# Reading an antibody interface with a transposase zinc-binding domain-containing protein

The target, a transposase zinc-binding domain-containing protein from Pirellulaceae (possibly one domain of it): MNVPTASLAAASDAMQQLNQQLNHLQRSIRQAIEAYLHSMVGQSFGTVAENQQFVRSVQALLESHGLRVRCPECGHPAILRCSRSRGSVGGVFVFDHYIQGRRTFHGGGSTLPKVSVIAKPARRSASAAS

The starting antibody Fv: VH: QVQLQESGPGLVKPSETLSLTCTVSGFNLSGYYWHWVRQAPGKGLEWLGVIDSDGETGYNTPFTSRLTISVDTSKNQFSLKLSSVTAADTAVYYCARDDFGGFDHWGQGTLVTVSS VL: EIVLTQSPDFQSVTPKEKVTITCRASQSVGSELHWYQQKPDQSPKLLIKHATTLESGIPSRFSGSGSGTDFTLTINSLEAEDAATYYCQQGLLSPFTFGQGTKLEIK

Computed backbone of the complex, before any changes:
Amino acid sequence: MNVPTASLAAASDAMQQLNQQLNHLQRSIRQAIEAYLHSMVGQSFGTVAENQQFVRSVQALLESHGLRVRCPECGHPAILRCSRSRGSVGGVFVFDHYIQGRRTFHGGGSTLPKVSVIAKPARRSASAAS
Amino acid sequence: QVQLQESGPGLVKPSETLSLTCTVSGFNLSGYYWHWVRQAPGKGLEWLGVIDSDGETGYNTPFTSRLTISVDTSKNQFSLKLSSVTAADTAVYYCARDDFGGFDHWGQGTLVTVSS
Amino acid sequence: EIVLTQSPDFQSVTPKEKVTITCRASQSVGSELHWYQQKPDQSPKLLIKHATTLESGIPSRFSGSGSGTDFTLTINSLEAEDAATYYCQQGLLSPFTFGQGTKLEIK
């Protein structure tokens, strides 16, 4: 069996094709996760504990794929939480984040919100208020 | 059940770097904010800084030049390095979990003594 | 930075009495004010979050009130095990800060 000697051009073309395939897979993973999360919009599992368990599982799923929740109100990365609230037996769903050193909570509905995802942000500490 | 445990040397020489690690069990670092707080003997609580699982940090103002907080999600750990220590840095150091604004779980604390 | 000033610094109290501890912020923290209990040689323990929300497992004799700049922790019928140092903490704006503490002792 003859194995041809690889040229630099052939090796570079194969690497470009690999990169295109990896980018497609990453997009497909994100789309599948978003589709699942969008199918869950408007649901509640009936108790704060069950809702908290679900959102913790969502956070873990996203992390395992290098993804984070994108807050729908401001676009910042956020932690999706379920918190106890008067008048809601299942609690309320909030987007918990810091924006320029300020702790900020968005959302507050009693059922699962529409959740968009973003890639894990490139890391840079920008503390203007500290 | 969530548990936090601080580890690191209990004695550090002046001008050297204090280095501590908080090991978290029972939960992934994702989904929470993680804090370092210290308490000098006989004194009150002093917030040092915060980190998330992405490595985004915030530091208390006096420490911005010598404090580094880092995270290692593969080990479920976050760490503190405080450079150029003096006797004033002698304290019990706590790591804490931030669950929706309150620090609901704390490590046991570790005393770090800076000997002159 | 936001300075939290607690009052009193120290209080000696008879069991079953009502205890009130105040925390005043140098600027508004909305409802992002949390209360902790710390017993000697122990880690702090979260009692109240968001000014008024009792943490799970904390006895109902503890309550919190206030918003903005003026906050109160109340122990409605003091028990012997409530002897501790109490701290308020603002979680709104970095750098996050603690009050200087209030030490409660039993007479």

The target's site spans a helix bearing Arg56 and Glu63, strands bearing Arg68, Ile79, Arg81, Tyr98, Arg102, Arg103 and Phe105, and loops bearing Gly101 and Lys120.

HC and LC mark the antibody's heavy and light chains, each numbered sequentially; unprefixed residues belong to the target. Each mutant is compared with the parent, the best design so far. All structures are computed, and outcomes reflect predicted interface scores, not measured affinities.

## 1. LC Leu92

Q: LC Leu92 rests against Arg102 and shares a backbone hydrogen bond with Arg103. What follows from changing LC leucine 92 to phenylalanine?

A: The mutant is inferior by the score. Both contacts persist, while HC Asp98 loses a backbone hydrogen bond to Arg81. The local contacts offer no explanation.

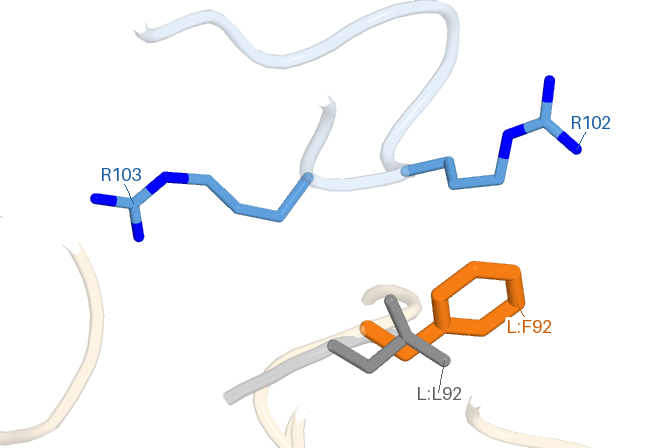
LC leucine 92 to phenylalanine beside Arg102 and Arg103, with the old side chain gray, the new one orange and target residues blue. The close-ups each come from a single predicted structure, whose polar contacts are dashed; the description keeps to bonds found in a majority of the models.

## 2. HC Gly58

Q: HC Gly58 has no consistent partner on the target. How does HC glycine 58 to tryptophan fare?

A: It is predicted to improve binding, and this mutant becomes the parent. The indole lies against Tyr98 and Gly101, probably covering surface that glycine leaves exposed. The HC Asp98 backbone bond disappears here too, so that loss need not be decisive.

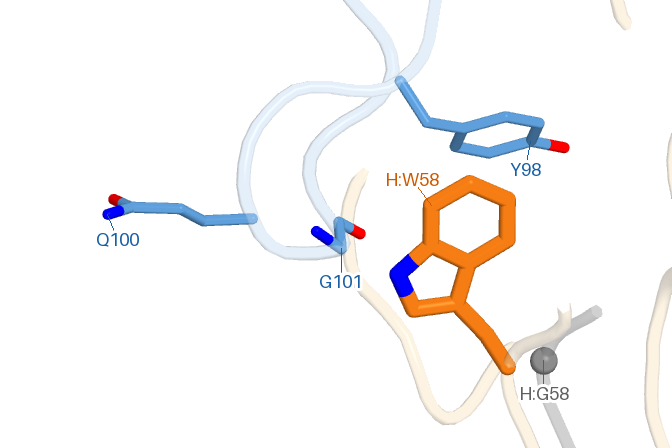
HC glycine 58 to tryptophan, with Tyr98, Gln100 and Gly101.

## 3. HC Tyr33

Q: HC Tyr33 contacts Ile79, Tyr98 and Arg103 and hydrogen-bonds to the Asp96 backbone. What about HC tyrosine 33 to methionine?

A: By the model, the mutant is far less likely to bind. Methionine retains only Tyr98; the HC Glu56 salt bridge to Arg124 and the HC Asp98 hydrogen bond to Tyr98 also go. A flexible thioether apparently cannot replace the broad ring and its hydroxyl.

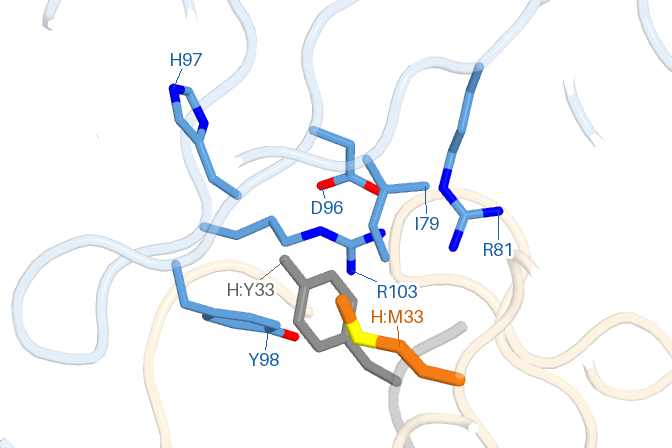
HC tyrosine 33 to methionine, with Ile79, Asp96, Tyr98 and Arg103.

## 4. HC Asp98

Q: HC Asp98 forms a salt bridge with Arg103 and a hydrogen bond with Tyr98. What does HC aspartate 98 to tryptophan do?

A: The substitution is predicted to be severely damaging. The model cannot place the antibody reliably, so new contacts are unknown. Lost charge pairing and added bulk are both plausible causes.

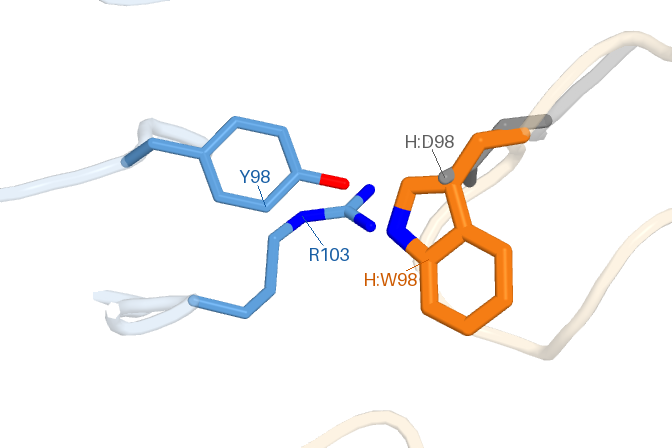
HC aspartate 98 to tryptophan near Tyr98 and Arg103, with the mutant laid onto the parent's pose.

## 5. HC Val50

Q: HC Val50 just grazes Tyr98. Where does HC valine 50 to tyrosine rank?

A: Below the parent: it is predicted to impair binding. The new ring meets Tyr98, but HC Trp58 loses its contact there, suggesting that the two aromatics compete for one surface.

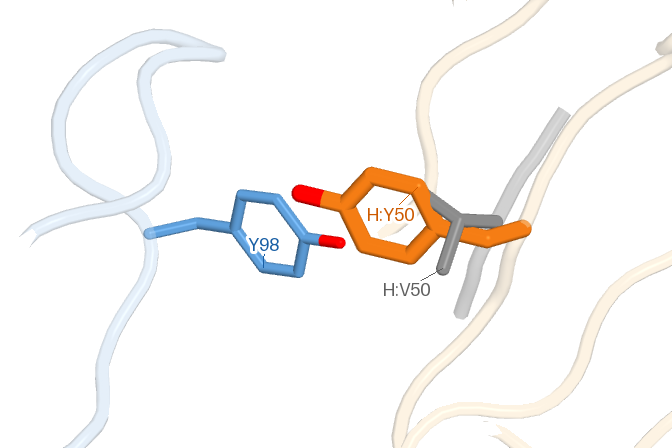
HC valine 50 to tyrosine, with Tyr98.

## 6. HC Asp54

Q: HC Asp54 lies against Lys120 and forms a salt bridge with Arg68. What comes of HC aspartate 54 to leucine?

A: This mutant is superior by the score and becomes the parent. Leucine touches Glu63, Gly66, Arg68 and Lys120, while HC Asp52 takes up a bridge to Arg68. HC Ser30 gains contact with Ala60, and HC Tyr32 with Arg56. Leucine probably suits the hydrocarbon stems of the charged side chains while its neighbor supplies the charge.

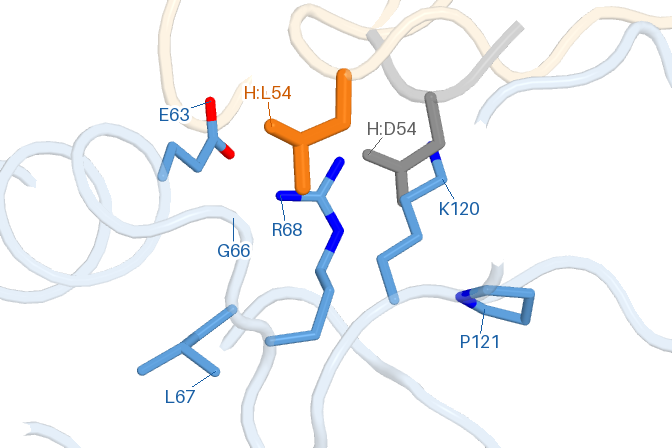
HC aspartate 54 to leucine, with Glu63, Gly66, Arg68 and Lys120.

## 7. HC Phe100

Q: HC Phe100 sits against Arg81, Ser83, Val94 and Phe105. How does HC phenylalanine 100 to leucine compare?

A: It is predicted to boost binding and is carried forward. Leucine exchanges Val94 for Asp96 and keeps the other partners. A smaller, branched side chain may fit these strands more comfortably.

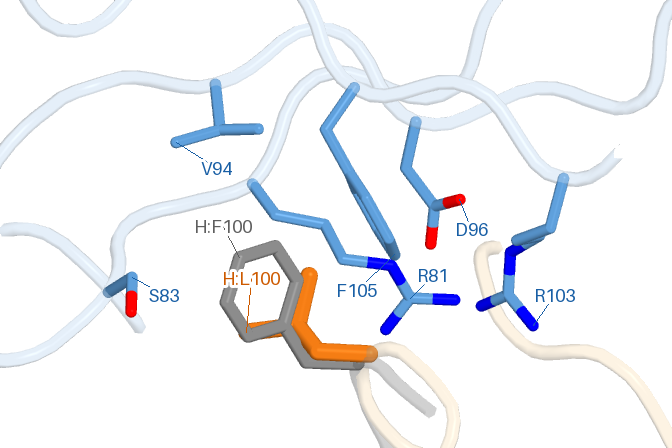
HC phenylalanine 100 to leucine, with Arg81, Ser83, Val94, Asp96 and Phe105.

## 8. LC Gly30

Q: LC Gly30 makes no lasting contact with the target. What is the effect of LC glycine 30 to glutamate?

A: The substitution is predicted to be tolerated, with essentially no change, and the parent stays. Glutamate forms a salt bridge with Arg102, but the cost of shedding water may cancel the attraction.

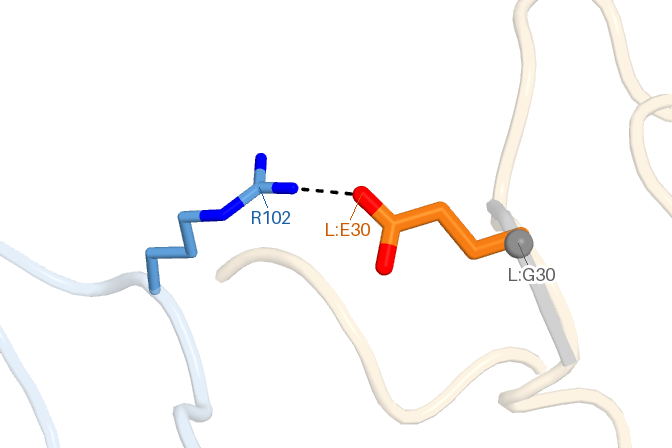
LC glycine 30 to glutamate, with Arg102.

## 9. HC Gly101

Q: HC Gly101 lightly brushes Arg103 and Phe105. What happens with HC glycine 101 to aspartate?

A: Predicted binding diminishes sharply. Aspartate only skims Ser83. HC Gly31 and HC Ser53 lose hydrogen bonds to Glu63, and HC Asp52 loses its bridge to Lys120, although HC Glu56 gains one to Arg68. The loop may depend on glycine's small size or backbone freedom.

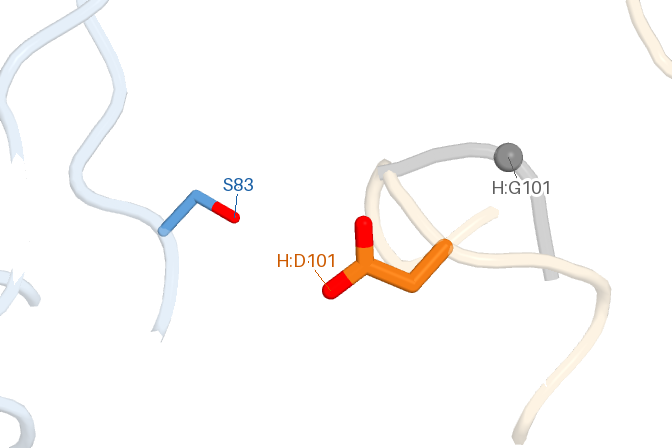
HC glycine 101 to aspartate near Ser83, with the parent laid onto the new pose.

## 10. HC Asp99

Q: HC Asp99 makes a salt bridge with Arg81. How does the model judge HC aspartate 99 to glutamine?

A: It finds the mutant less likely to bind. Glutamine holds no persistent contact, presumably because a neutral amide attracts arginine less than a carboxylate does.

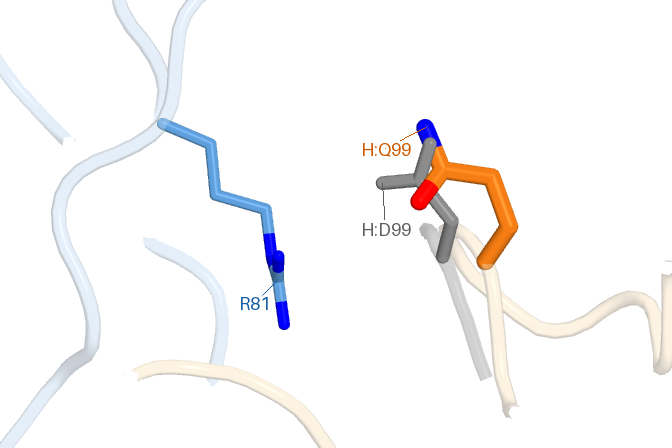
HC aspartate 99 to glutamine, with Arg81.

## 11. HC Gly101

Q: The parent's HC Gly101 still grazes Arg103 and Phe105. What about HC glycine 101 to glutamate?

A: The mutant is far inferior by the score. Glutamate forms a salt bridge with Arg81, but the antibody shifts: HC Phe27 moves from Arg56 to Glu63, and HC Ser30 loses Ala60 and Glu63. Accommodating a side chain here seems to disturb the wider fit.

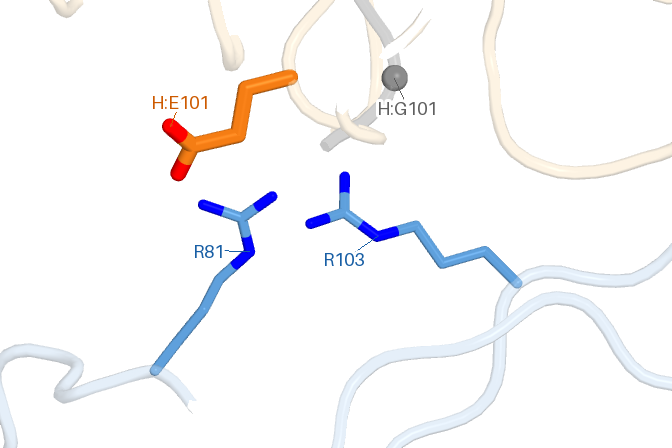
HC glycine 101 to glutamate near Arg81 and Arg103, with the parent laid onto the new pose.

## 12. HC Tyr33

Q: HC Tyr33 nestles among Ile79, Tyr98 and Arg103. What results from HC tyrosine 33 to histidine?

A: It is predicted to impair binding. Histidine, like methionine, keeps only Tyr98, although HC Trp58 gains Gln100 and Gly101. The smaller ring probably cannot span tyrosine's patch.

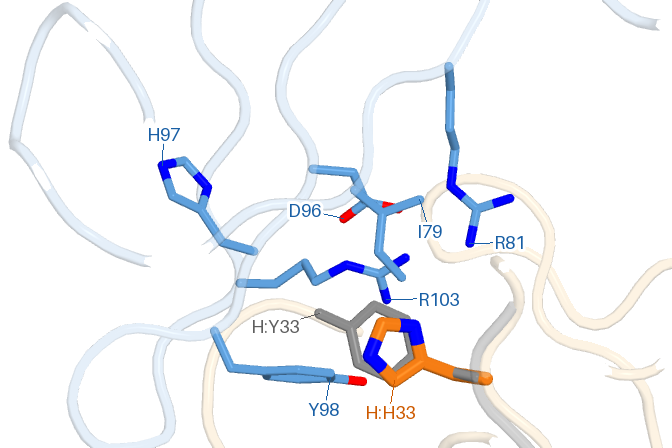
HC tyrosine 33 to histidine, with Ile79, Tyr98 and Arg103.

## 13. LC Ser94

Q: LC Ser94 touches Gly101, and their backbones share a hydrogen bond. How does LC serine 94 to glutamine fare?

A: It is about level by the score, so the parent stays. Glutamine preserves those contacts and adds Tyr98. An interaction made through the backbone may depend little on the side chain.

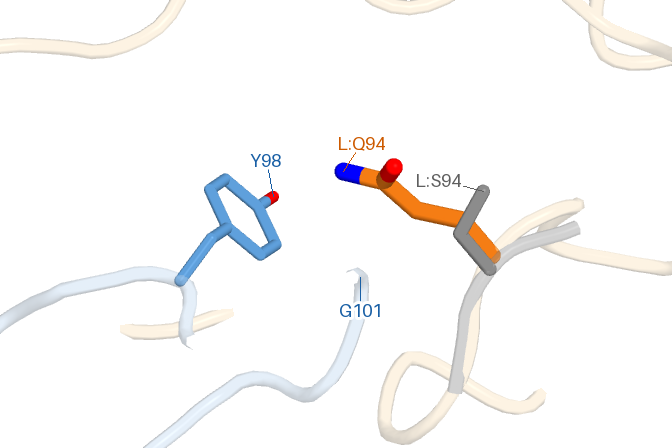
LC serine 94 to glutamine, with Tyr98 and Gly101.

## 14. HC Gly101

Q: HC Gly101 has only glancing contact with Arg103 and Phe105. What does HC glycine 101 to alanine do?

A: It is predicted to be highly damaging. Alanine finds no regular partner, and the contacts do not explain so large an effect. Since a methyl group fares badly, as both acids do, tight space or backbone geometry is a likelier cause than charge.

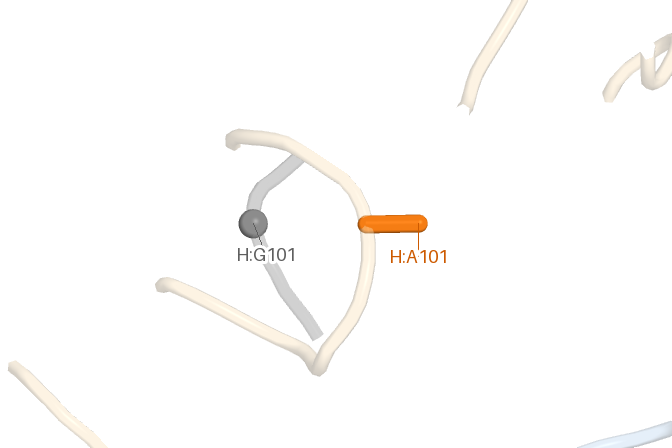
HC glycine 101 to alanine, with the parent laid onto the new pose and no target residue close enough to draw.

## 15. HC Asp52

Q: HC Asp52 forms salt bridges with Arg68 and Lys120. What follows from HC aspartate 52 to asparagine?

A: Binding becomes much less likely, by the model. Asparagine holds neither partner, and HC Leu54 loses its packing against Gly66 and Lys120. New contacts, including an HC Glu56 bridge to Arg68, do not compensate. With shape nearly unchanged, the missing charge is the probable cause.

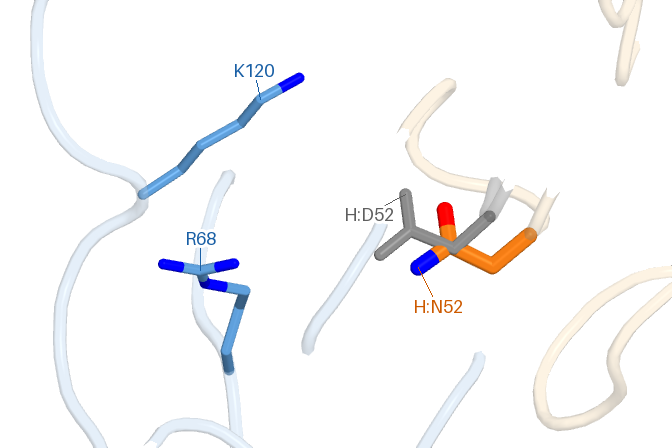
HC aspartate 52 to asparagine, with Arg68 and Lys120.

## 16. HC Gly31

Q: The HC Gly31 backbone hydrogen-bonds to Glu63 and Arg81. Where does HC glycine 31 to arginine rank?

A: It is greatly inferior by the score, and no dependable binding arrangement emerges. A long side chain may not fit where the backbone approaches the target so closely.

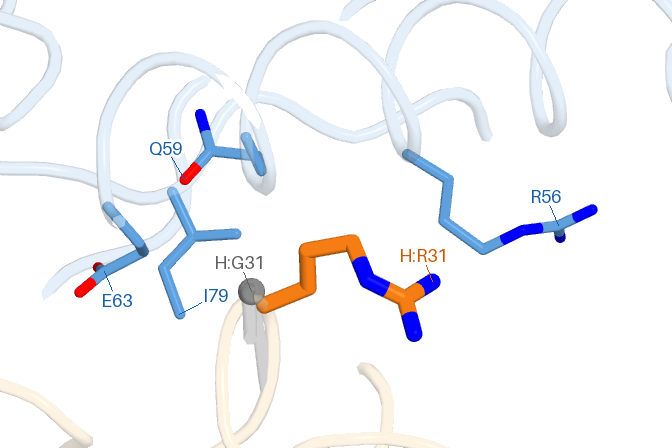
HC glycine 31 to arginine, with Arg56, Gln59, Glu63 and Ile79.

## 17. HC Gly31

Q: Given the same backbone bonds to Glu63 and Arg81, what comes of HC glycine 31 to tyrosine?

A: The substitution is predicted to diminish binding greatly. Tyrosine reaches Val55, Arg56, Gln59, Ile79 and Arg81, but its backbone bonds only to Arg81. HC Ser30 loses Ala60 and trades its Glu63 hydrogen bond for simple contact, and HC Tyr32 loses Arg56. Bulk here seems to cost the loop its close fit.

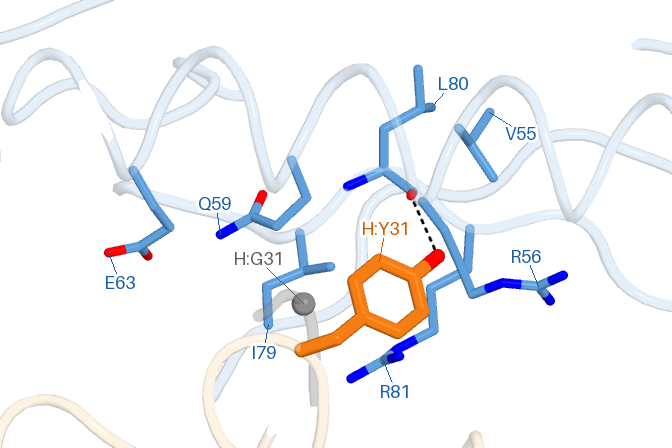
HC glycine 31 to tyrosine, with Val55, Arg56, Gln59, Glu63, Ile79 and Arg81.

## What the target asks of a binder

The best design in the series combines HC glycine 58 to tryptophan, HC aspartate 54 to leucine and HC phenylalanine 100 to leucine. It is far superior to the start by the score, and its interface is confidently predicted.

Its sequence: VH: QVQLQESGPGLVKPSETLSLTCTVSGFNLSGYYWHWVRQAPGKGLEWLGVIDSLGETWYNTPFTSRLTISVDTSKNQFSLKLSSVTAADTAVYYCARDDLGGFDHWGQGTLVTVSS VL: EIVLTQSPDFQSVTPKEKVTITCRASQSVGSELHWYQQKPDQSPKLLIKHATTLESGIPSRFSGSGSGTDFTLTINSLEAEDAATYYCQQGLLSPFTFGQGTKLEIK

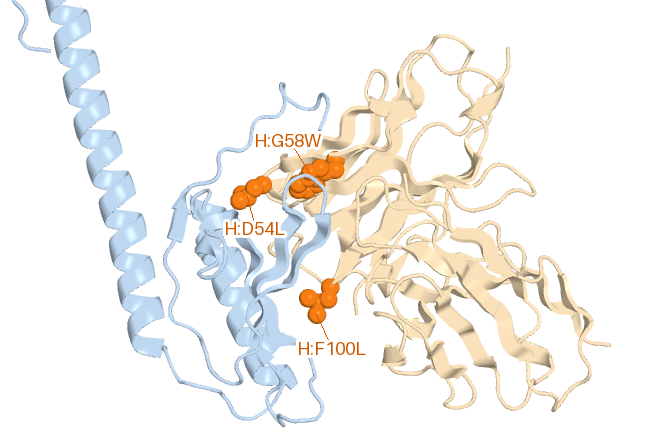
The whole final complex, with the target pale blue, the antibody pale orange and side chains that differ from the start as orange spheres.

The predictions favor aspartates facing the target's basic residues: HC Asp52 with Arg68 and Lys120, HC Asp98 with Arg103, and HC Asp99 with Arg81. Around Tyr98 they favor the broad aromatics HC Tyr33 and HC Trp58, while medium-sized hydrophobic side chains suit HC Leu54 near Arg68 and HC Leu100 near Phe105. LC Leu92 and LC Ser94 add backbone hydrogen bonds, and none of the tested LC substitutions improves the score.

They also favor keeping HC Gly31 and HC Gly101, where every replacement tried is strongly penalized. They count against neutralizing the paired aspartates, or putting a ring in place of HC Val50 or LC Leu92. A new salt bridge or a larger contact patch does not by itself improve predicted binding, especially when neighboring contacts give way to make room.